An asparagine one place from the target's C-terminus is the most distinctive residue of this site, with both chains of the starting antibody Fv hydrogen-bonding to it. The target is a DUF4174 domain-containing protein from Psychromonas, and the site combines its polar tail with neighboring helices.

Target sequence: MQYILLLLVMLTTTSCEAQAENLNNISELMWKNRVILLLSSDDDKRNQQLFAKYKEAVIDRDLVWFIVQDTQVISNYQGGISMQFVERTKDTFPLNKYRVLLIGKDGGIKLRAQQLDITELISTIDSMPMRQQEMLQQND

Starting Fv: VH: QVQLVQSGAEVKKPGASVKVSCKASGYILNDPGIHWVRQAPGQRPEWMGWIALTPDFTKYSQKFQDRVNLTRDTSASTVFMELINLRFEDTAIYYCIRQRKLNPWGQGTLVTVSS VL: EIVLTQSPLSLPVTLGQPASISCRSSQDLSKKKNKNSLNWFQQRPGQSPRRLIYKISNRVSGVPDRFSGSGSGTDFTLRISRVEAEDIGVYYCMQSSELPYTFGQGTRLEIK

The predicted pose of the binder on its target:
């Protein structure tokens, strides 16, 4: 009984600290990032190349993108991503109906599409008052 | 090293318009925009507006929004400020300002409104 | 719109002595979306303004360390620890926390 308790305390301390740093769902990015969700497809390599080509525009707009596979994601997110992230994302967002979603900093879906059009995504973001205010504040 | 070079001084009559150019020399890729400010003789500077370099949108001071138009020619690295229906109180030095770090300012363009 | 009030408007100083310029905002800049965006500009005779200080206390690269900014909320100060002849000109505070951006009246720094 005492050996099991000591092992659980050490394991739970390490596990809790690691899991506390992982991204669990999209709502944790609210008011920090805009999010692009893509359902995984034969286009994944092409879409990653597009995100690389537009890297400065992606960074400047606080964009985090996720290519959502069956159990894992491909992303530009810099932290760890929890095992529950994919299921929670598919449960929350209609990725089977709209294979590409743009989610604003307020958590609302701003664009629904079937294929990635990165210039359309950028144009949609740049039409929003919050983005225009962000650009105006880049005085420093 | 970025420099902003403005068009030369202008003398105008009341009711006329003026268009001041501001050409960036040097590298300004990915700069957010250009501010416009004027300074009448002996007065504090007065912000007039801002134009984004990419994408194409503007913000204007409410005082000027009916009379000022900001435009750009990105292929020539040039922005323009047009002020219409000039009045005597529009006599001022007009400055363009690189938004990033609010530096540099252009050398200024004196616009004199005189009958 | 936010009104900035500078004091004094004229500041005669002896070379090598300190100088201090006050700027008061009609509204609390710490409560704006673009918080604490209080700037100081120097305009030497016959020249365009240049930025000295941004976000209350951050010195622009290349500005001598004898220039410092301080303050919070509605009250801000520019200090020159040892005035030099090249410091002659007009000093403006400017807020970029909220549109329209606004300037103080200016403080003319002169050598006695």
């Amino acid at each position: 009984m005492q050996y099991i308790l000591l092992l659980l305390v050490m394991l739970t301390t390490t596990s809790c600290e690691a899991q506390a740093e992982n991204l669990n769902n999209i709502s944790e990015l609210m008011w920090k990032n805009r999010v692009i969700l893509l359902l995984s497809s034969d286009d994944d390599k092409r879409n990653q190349q597009l995100f690389a080509k537009y890297k400065e525009a992606v960074i400047d707009r606080d964009l985090v993108w996720f290519i959502v596979q069956d159990t894992q994601v491909i992303s530009n997110y810099q932290g760890g991503i929890s095992m529950q992230f994919v299921e929670r994302t598919k449960d929350t967002f209609p990725l089977n109906k709209y294979r590409v979603l743009l989610i604003g900093k307020d958590g609302g879906i701003k664009l629904r599409a079937q294929q990635l059009d990165i210039t359309e995504l950028i144009s949609t973001i740049d039409s929003m008052p919050m983005r225009q205010q962000e650009m105006l504040q880049q005085n420093d | 090293q970025v420099q902003l070079v403005q068009s030369g001084a202008e003398v105008k009559k009341p009711g006329a318009s003026v268009k001041v150019s501001c050409k960036a020399s040097g590298y300004i890729l990915n700069d957010p925009g250009i501010h416009w400010v004027r300074q009448a003789p002996g007065q504090r500077p007065e912000w007039m507006g801002w134009i984004a370099l990419t994408p194409d949108f503007t913000k204007y001071s409410q005082k000027f929004q009916d009379r000022v138009n900001l435009t750009r020619d990105t292929s020539a690295s040039t922005v323009f400020m047009e002020l219409i229906n000039l009045r005597f109180e529009d006599t001022a030095i007009y400055y363009c300002i690189r938004q990033r770090k609010l530096n540099p300012w252009g050398q200024g363009t004196l616009v004199t409104v005189s009958s | 719109e936010i009104v900035l009030t500078q004091s004094p408007l004229s500041l005669p100083v002896t070379l090598g002595q300190p100088a201090s310029i006050s700027c008061r905002s009609s509204q609390d800049l710490s409560k704006k979306k673009n918080k604490n965006s209080l700037n100081w500009f120097q305009q030497r005779p016959g020249q365009s303004p240049r930025r000295l200080i941004y976000k209350i206390s951050n010195r622009v690269s290349g500005v001598p360390d004898r220039f410092s900014g301080s303050g919070s909320g509605t009250d801000f100060t520019l200090r020159i620890s040892r005035v030099e002849a090249e410091d002659i000109g007009v000093y403006y505070c400017m807020q970029s926390s909220e549109l329209p951006y606004t300037f103080g009246q200016g403080t003319r720094l002169e050598i006695k």

All structures and binding outcomes here are computed predictions, not measurements. Numbering runs sequentially along each chain, without an antibody scheme. Each candidate is built from and compared with the reference, meaning the best design so far.

## Candidate 1: light-chain N34P

Per the model, light-chain N34P probably leaves recognition of the target intact. This CDR-L1 residue rests against target Q137 as either asparagine or proline, which suggests that the contact does not need an amide. The starting design remains the reference.

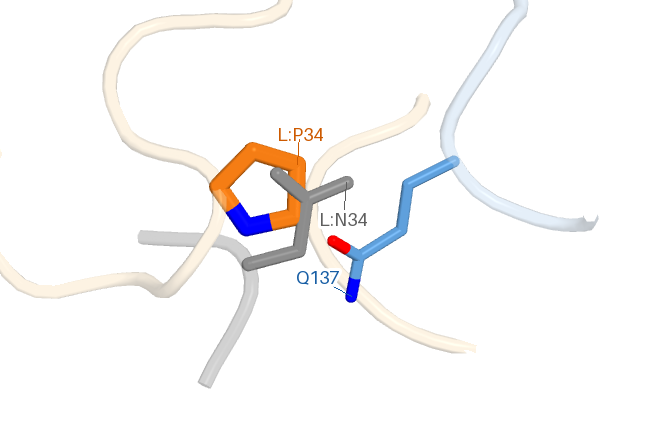
Light-chain N34P beside target Q137, with the old side chain gray, the new one orange and the target blue. These views use one predicted model apiece and draw its polar contacts as dashes; the text goes by what most predictions agree on, which may be fewer bonds.

## Candidate 2: heavy-chain L102K

The heavy-chain L102K variant is expected to bind more weakly than the reference. The CDR-H3 leucine lies against target N139, while the lysine variant cannot be placed reliably on the target. Putting a charge in a sheltered position may be the problem, but there are no dependable new contacts to confirm that. Leucine stays.

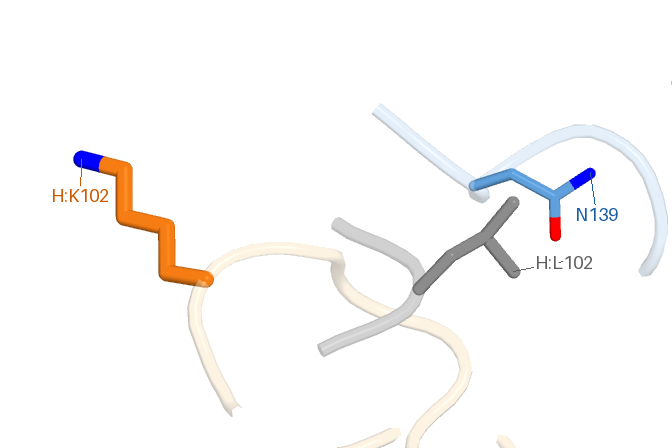
Heavy-chain L102K near target N139, with the variant overlaid on the earlier pose.

## Candidate 3: heavy-chain P55S

Predicted binding after heavy-chain P55S is stronger. In CDR-H2, proline touches target D126 and M135 but cannot donate a hydrogen bond. Serine stays against D126 and bonds to its backbone and to target Q132. Heavy-chain T54 also gains a bond to D126, and heavy-chain P32 now meets M135, so removing the rigid ring may let the loops settle better. This becomes the reference.

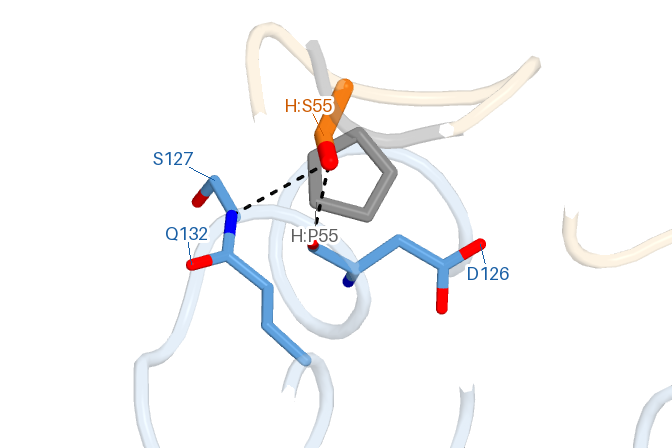
Heavy-chain P55S with target D126, S127 and Q132, the old binder overlaid on the new pose.

## Candidate 4: light-chain K33R

Versus the reference, the light-chain K33R variant is predicted to be an equally good binder. The CDR-L1 lysine leans on target Q137, whereas arginine only grazes Q133 and Q137. The charge is conserved and neither side chain forms a salt bridge, which may explain the tie. The mutation is not kept.

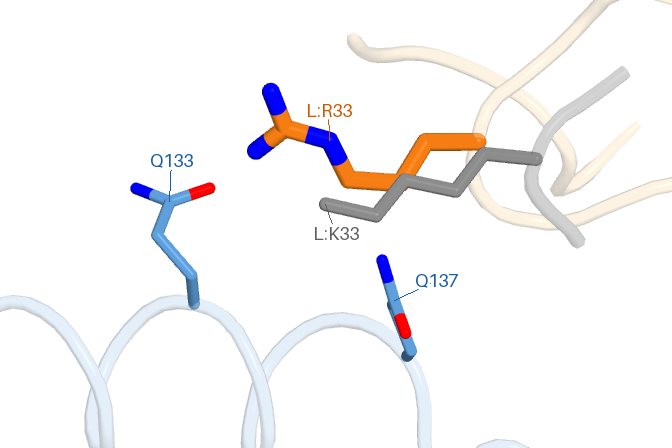
Light-chain K33R with target Q133 and Q137.

## Candidate 5: heavy-chain N30G

Per the model, heavy-chain N30G probably enhances recognition of the target. The CDR-H1 asparagine only brushes target E56, A57 and D60. With glycine, the backbone hydrogen-bonds to target R61, and neighboring heavy-chain L29 settles against target Y54. Removing a side chain that does little plausibly lets the loop fit closer to this helix. N30G is carried forward.

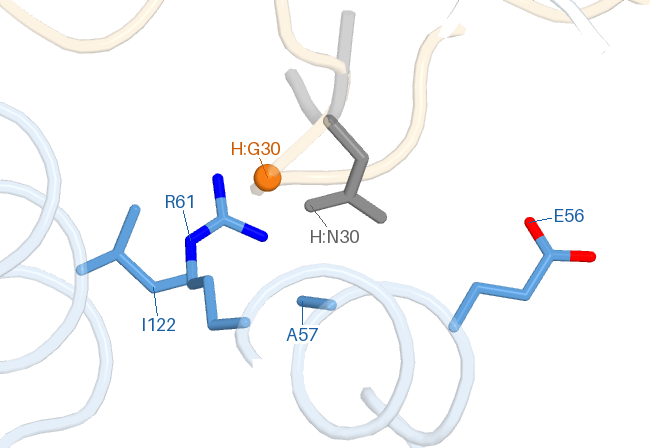
Heavy-chain N30G with target E56, A57, R61 and I122.

## Candidate 6: heavy-chain S55V, light-chain S96T and Y101L

The variant combining heavy-chain S55V with light-chain S96T and Y101L is expected to bind more strongly than the reference. Valine gives up serine's bond to the target D126 backbone but still sits against that residue. In CDR-L3, threonine turns a glancing contact with target N139 into packing, while leucine loses tyrosine's bonds to N139 and the L136 backbone and finds no lasting partner.

A better fit from the two beta-branched side chains could outweigh the lost hydrogen bonds, but no mutation can be credited separately. All three enter the reference.

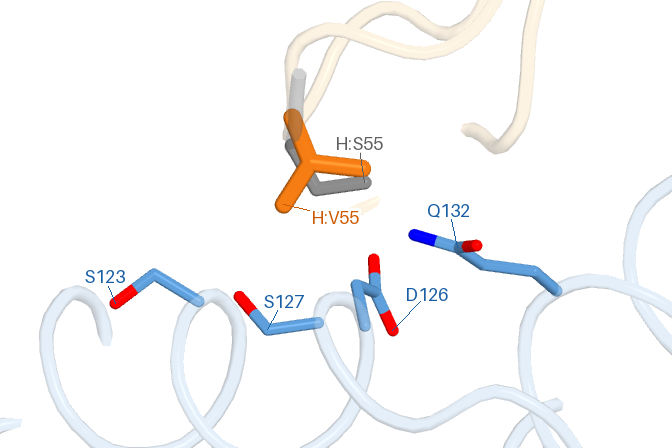
Heavy-chain S55V with target S123, D126, S127 and Q132.

## Candidate 7: heavy-chain F57Y and R98K, light-chain Y54D

Predicted binding after heavy-chain F57Y and R98K plus light-chain Y54D is much weaker. The CDR-H2 ring at 57 still lies on target Q132 and L136. The CDR-H3 residue at 98 loses its faint contact with target E56, as does light-chain framework position 54 with target D140.

Two salt bridges disappear, heavy-chain R100 to target E56 and light-chain R51 to D140, along with the backbone bond from heavy-chain K101 to target N139. The new aspartate might repel the acidic tail, though the three effects cannot be separated. None is kept.

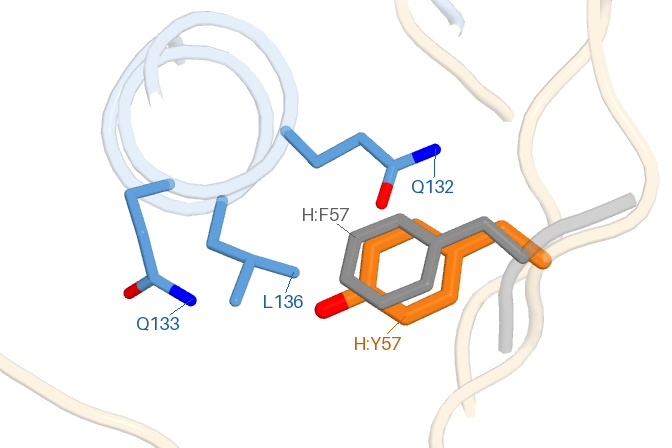
Heavy-chain F57Y with target Q132, Q133 and L136.

## Candidate 8: heavy-chain R100Y

Versus the reference, the heavy-chain R100Y variant is predicted to be the weaker binder. This CDR-H3 arginine forms salt bridges with target E56 and D60. Tyrosine touches and hydrogen-bonds to D60, but a neutral hydroxyl is probably a poor substitute for a positive charge beside two carboxylates. Arginine stays.

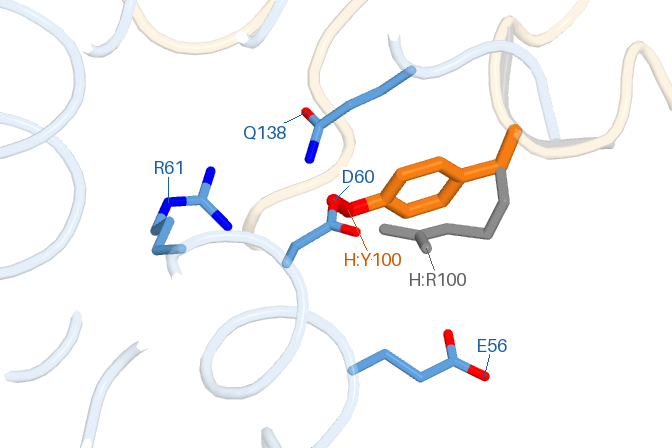
Heavy-chain R100Y with target E56, D60, R61 and Q138.

## Candidate 9: heavy-chain P32E

Per the model, heavy-chain P32E probably impairs recognition of the target. The CDR-H1 proline contacts only target M135. Glutamate also reaches Q138 and pairs with R131, but it brings its negative charge up against target D60, and heavy-chain K101 loses its backbone bond to target N139. The repulsion seems to cost more than the salt bridge returns, and the mutation is dropped.

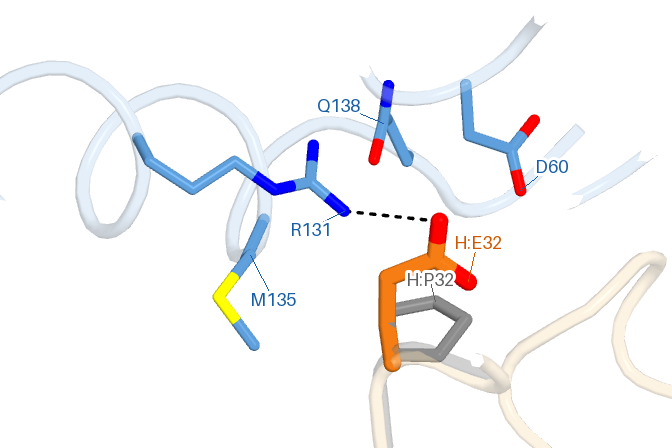
Heavy-chain P32E with target D60, R131, M135 and Q138.

## Candidate 10: heavy-chain G30D

The heavy-chain G30D variant is expected to show weaker binding than the reference. The backbone bond to target R61 survives and aspartate touches A57, but heavy-chain L29 loses its hold on target Y54 and I122. As with the original asparagine, a side chain here appears to hinder its neighbor's hydrophobic packing. Glycine stays.

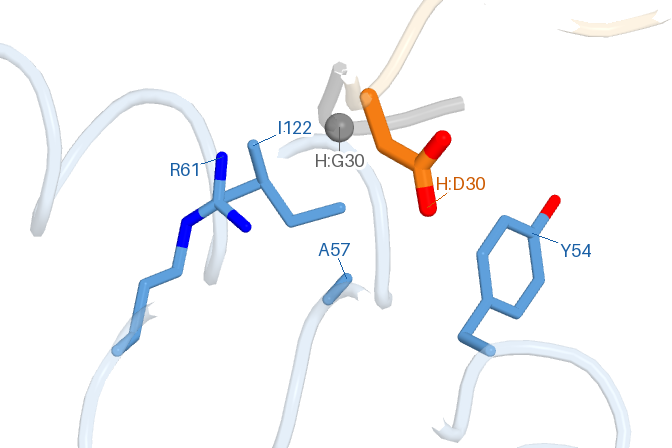
Heavy-chain G30D with target Y54, A57, R61 and I122.

## Candidate 11: light-chain Y54V

Predicted binding after light-chain Y54V is about the same. Valine sits against target D140, which tyrosine only skims. Light-chain R51 trades its D140 salt bridge for a bond to that residue's backbone. Heavy-chain K101 loses its bond to target N139, while heavy-chain Q99 gains one. These exchanges along the tail seem to cancel, and the reference is unchanged.

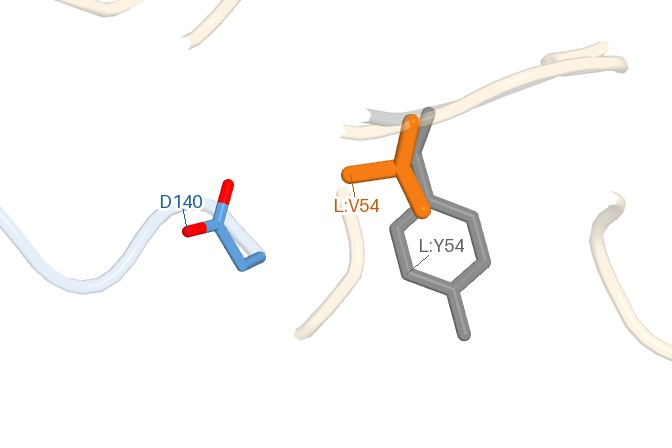
Light-chain Y54V with target D140.

## Candidate 12: heavy-chain P32R

Versus the reference, the heavy-chain P32R variant is predicted to be the stronger binder. Arginine keeps proline's contact with target M135, forms a salt bridge with D60, touches N139 and hydrogen-bonds to the backbones of E134 and Q137. It thus ties a helix and the tail together, although it lies near the positive target R131 and heavy-chain H35 loses its bond to N139.

Glutamate here has the opposite charge pairings and the opposite result, suggesting that complementing D60 matters more than complementing R131. P32R joins the reference.

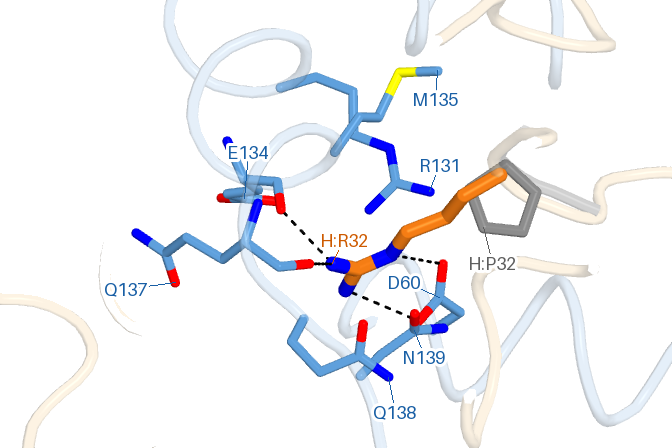
Heavy-chain P32R with target D60, R131, E134, M135 and Q137 through N139.

## Candidate 13: light-chain Y54L

Per the model, light-chain Y54L probably leaves recognition of the target intact. In the current reference, tyrosine rests against target D140, and leucine does likewise. Together with the valine result, this suggests that neither the ring nor its hydroxyl is needed. The reference keeps tyrosine.

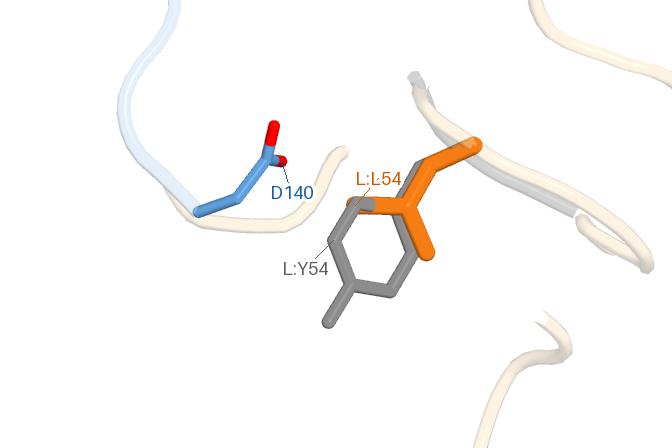
Light-chain Y54L with target D140.

## Candidate 14: heavy-chain V55N

The heavy-chain V55N variant is expected to bind more weakly than the reference. Valine fits against target S123 and D126, and asparagine exchanges that packing for a bond to the D126 backbone. The earlier serine makes such a bond while also packing on D126, so a compact fit may matter more than the bond alone. Valine stays.

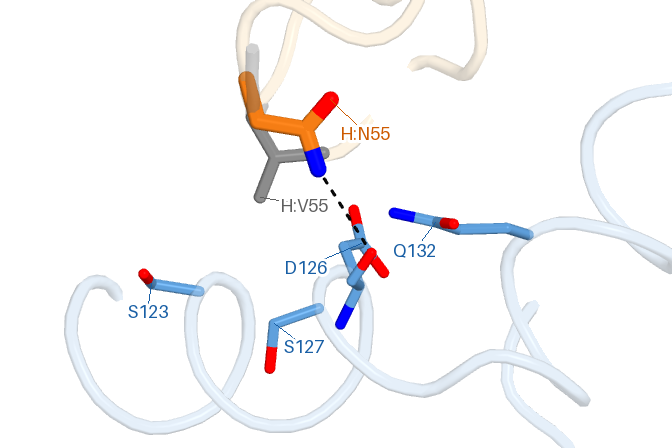
Heavy-chain V55N with target S123, D126, S127 and Q132.

## Candidate 15: heavy-chain R32T

Predicted binding after heavy-chain R32T is weaker. Threonine keeps only the contact with target M135, giving up the D60 salt bridge and the bonds to the E134 and Q137 backbones. Heavy-chain H35 regains its bond to target N139, but that apparently cannot replace arginine's reach and charge. The mutation is dropped.

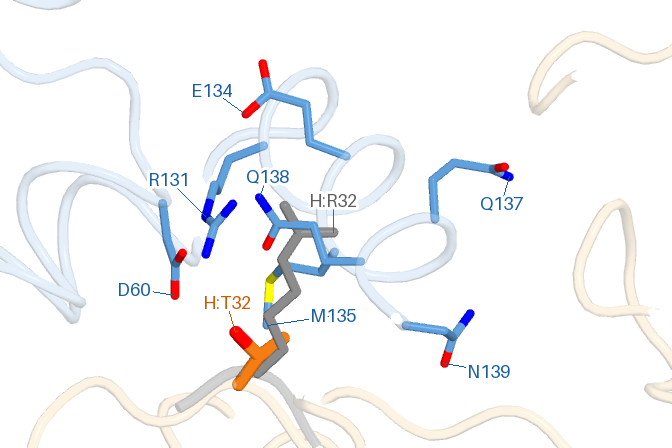
Heavy-chain R32T with target D60, R131, E134, M135 and Q137 through N139.

## Candidate 16: heavy-chain R100H

Versus the reference, the heavy-chain R100H variant is modelled as the weaker binder. Arginine pairs with target E56 and lies along N139, whereas the shorter, mostly neutral histidine only grazes N139 and D140. Like the tyrosine result, this points to a preference for a long, positive side chain. Arginine is retained.

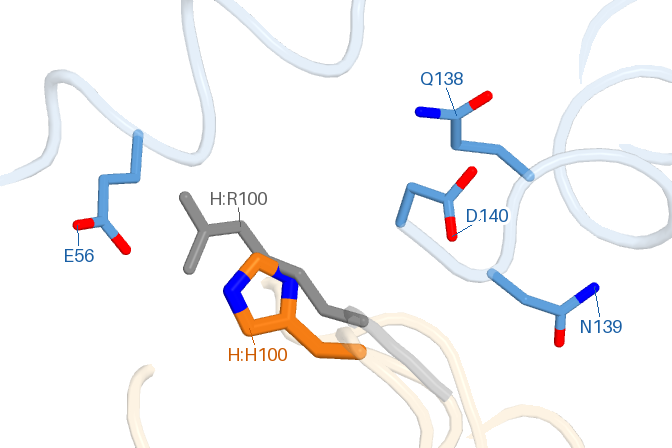
Heavy-chain R100H with target E56, Q138, N139 and D140.

## Candidate 17: light-chain N34S

Per the model, light-chain N34S probably leaves recognition of the target unchanged. Asparagine lightly touches target Q137 and Q138, and serine just Q137, consistent with a peripheral position. Heavy-chain V55 loses contact with target S123 and heavy-chain R100 loses its E56 salt bridge; the contacts do not explain why this carries no clear cost. The mutation is not kept.

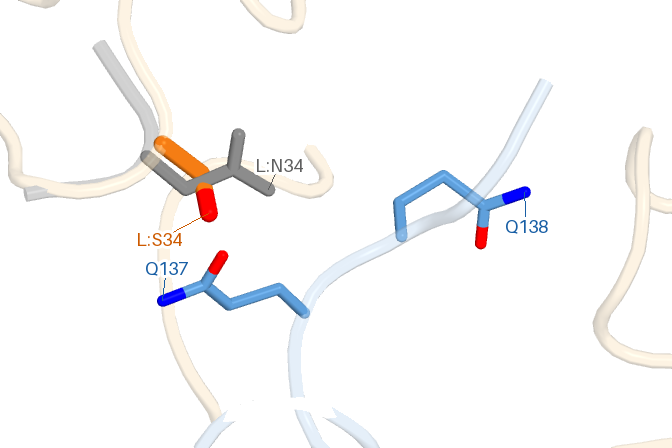
Light-chain N34S with target Q137 and Q138.

## The resulting design and what the target wants

The best design overall is candidate 12, predicted to bind far better than the start and with a confidently modelled interface. It carries heavy-chain N30G, P32R and P55V (by way of serine), plus light-chain S96T and Y101L.

Final Fv: VH: QVQLVQSGAEVKKPGASVKVSCKASGYILGDRGIHWVRQAPGQRPEWMGWIALTVDFTKYSQKFQDRVNLTRDTSASTVFMELINLRFEDTAIYYCIRQRKLNPWGQGTLVTVSS VL: EIVLTQSPLSLPVTLGQPASISCRSSQDLSKKKNKNSLNWFQQRPGQSPRRLIYKISNRVSGVPDRFSGSGSGTDFTLRISRVEAEDIGVYYCMQTSELPLTFGQGTRLEIK

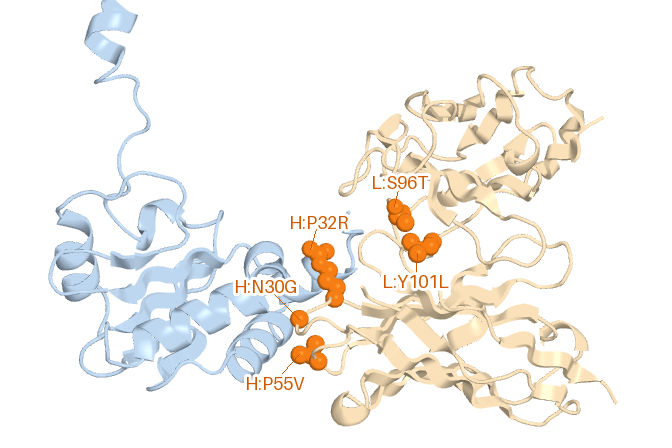
The whole final complex, with the target pale blue, the binder pale orange and side chains that differ from the start as orange spheres.

The predictions favor an interface carried mainly by the heavy chain, with arginines at 32 and 100 facing the target's acidic D60 and E56 and reaching toward its tail. They favor glycine at heavy-chain 30, apparently so that L29 can meet target Y54 and I122, and a compact residue such as valine at heavy-chain 55, beside the bond from T54 to target D126.

In the model, heavy-chain W50 and F57 cover the hydrophobic target M135 and L136, while heavy-chain Q99 and K101 and light-chain R51 hold the target's C-terminal stretch through polar contacts, though none of these is tested alone. Light-chain 33 and 34 tolerate the mutations tried, and light-chain 54 accepts valine or leucine.

The predictions argue against acidic residues at heavy-chain 30 or 32, shorter or neutral replacements for either arginine, asparagine at heavy-chain 55 and lysine at heavy-chain 102. They also strongly disfavor combining heavy-chain F57Y and R98K with light-chain Y54D.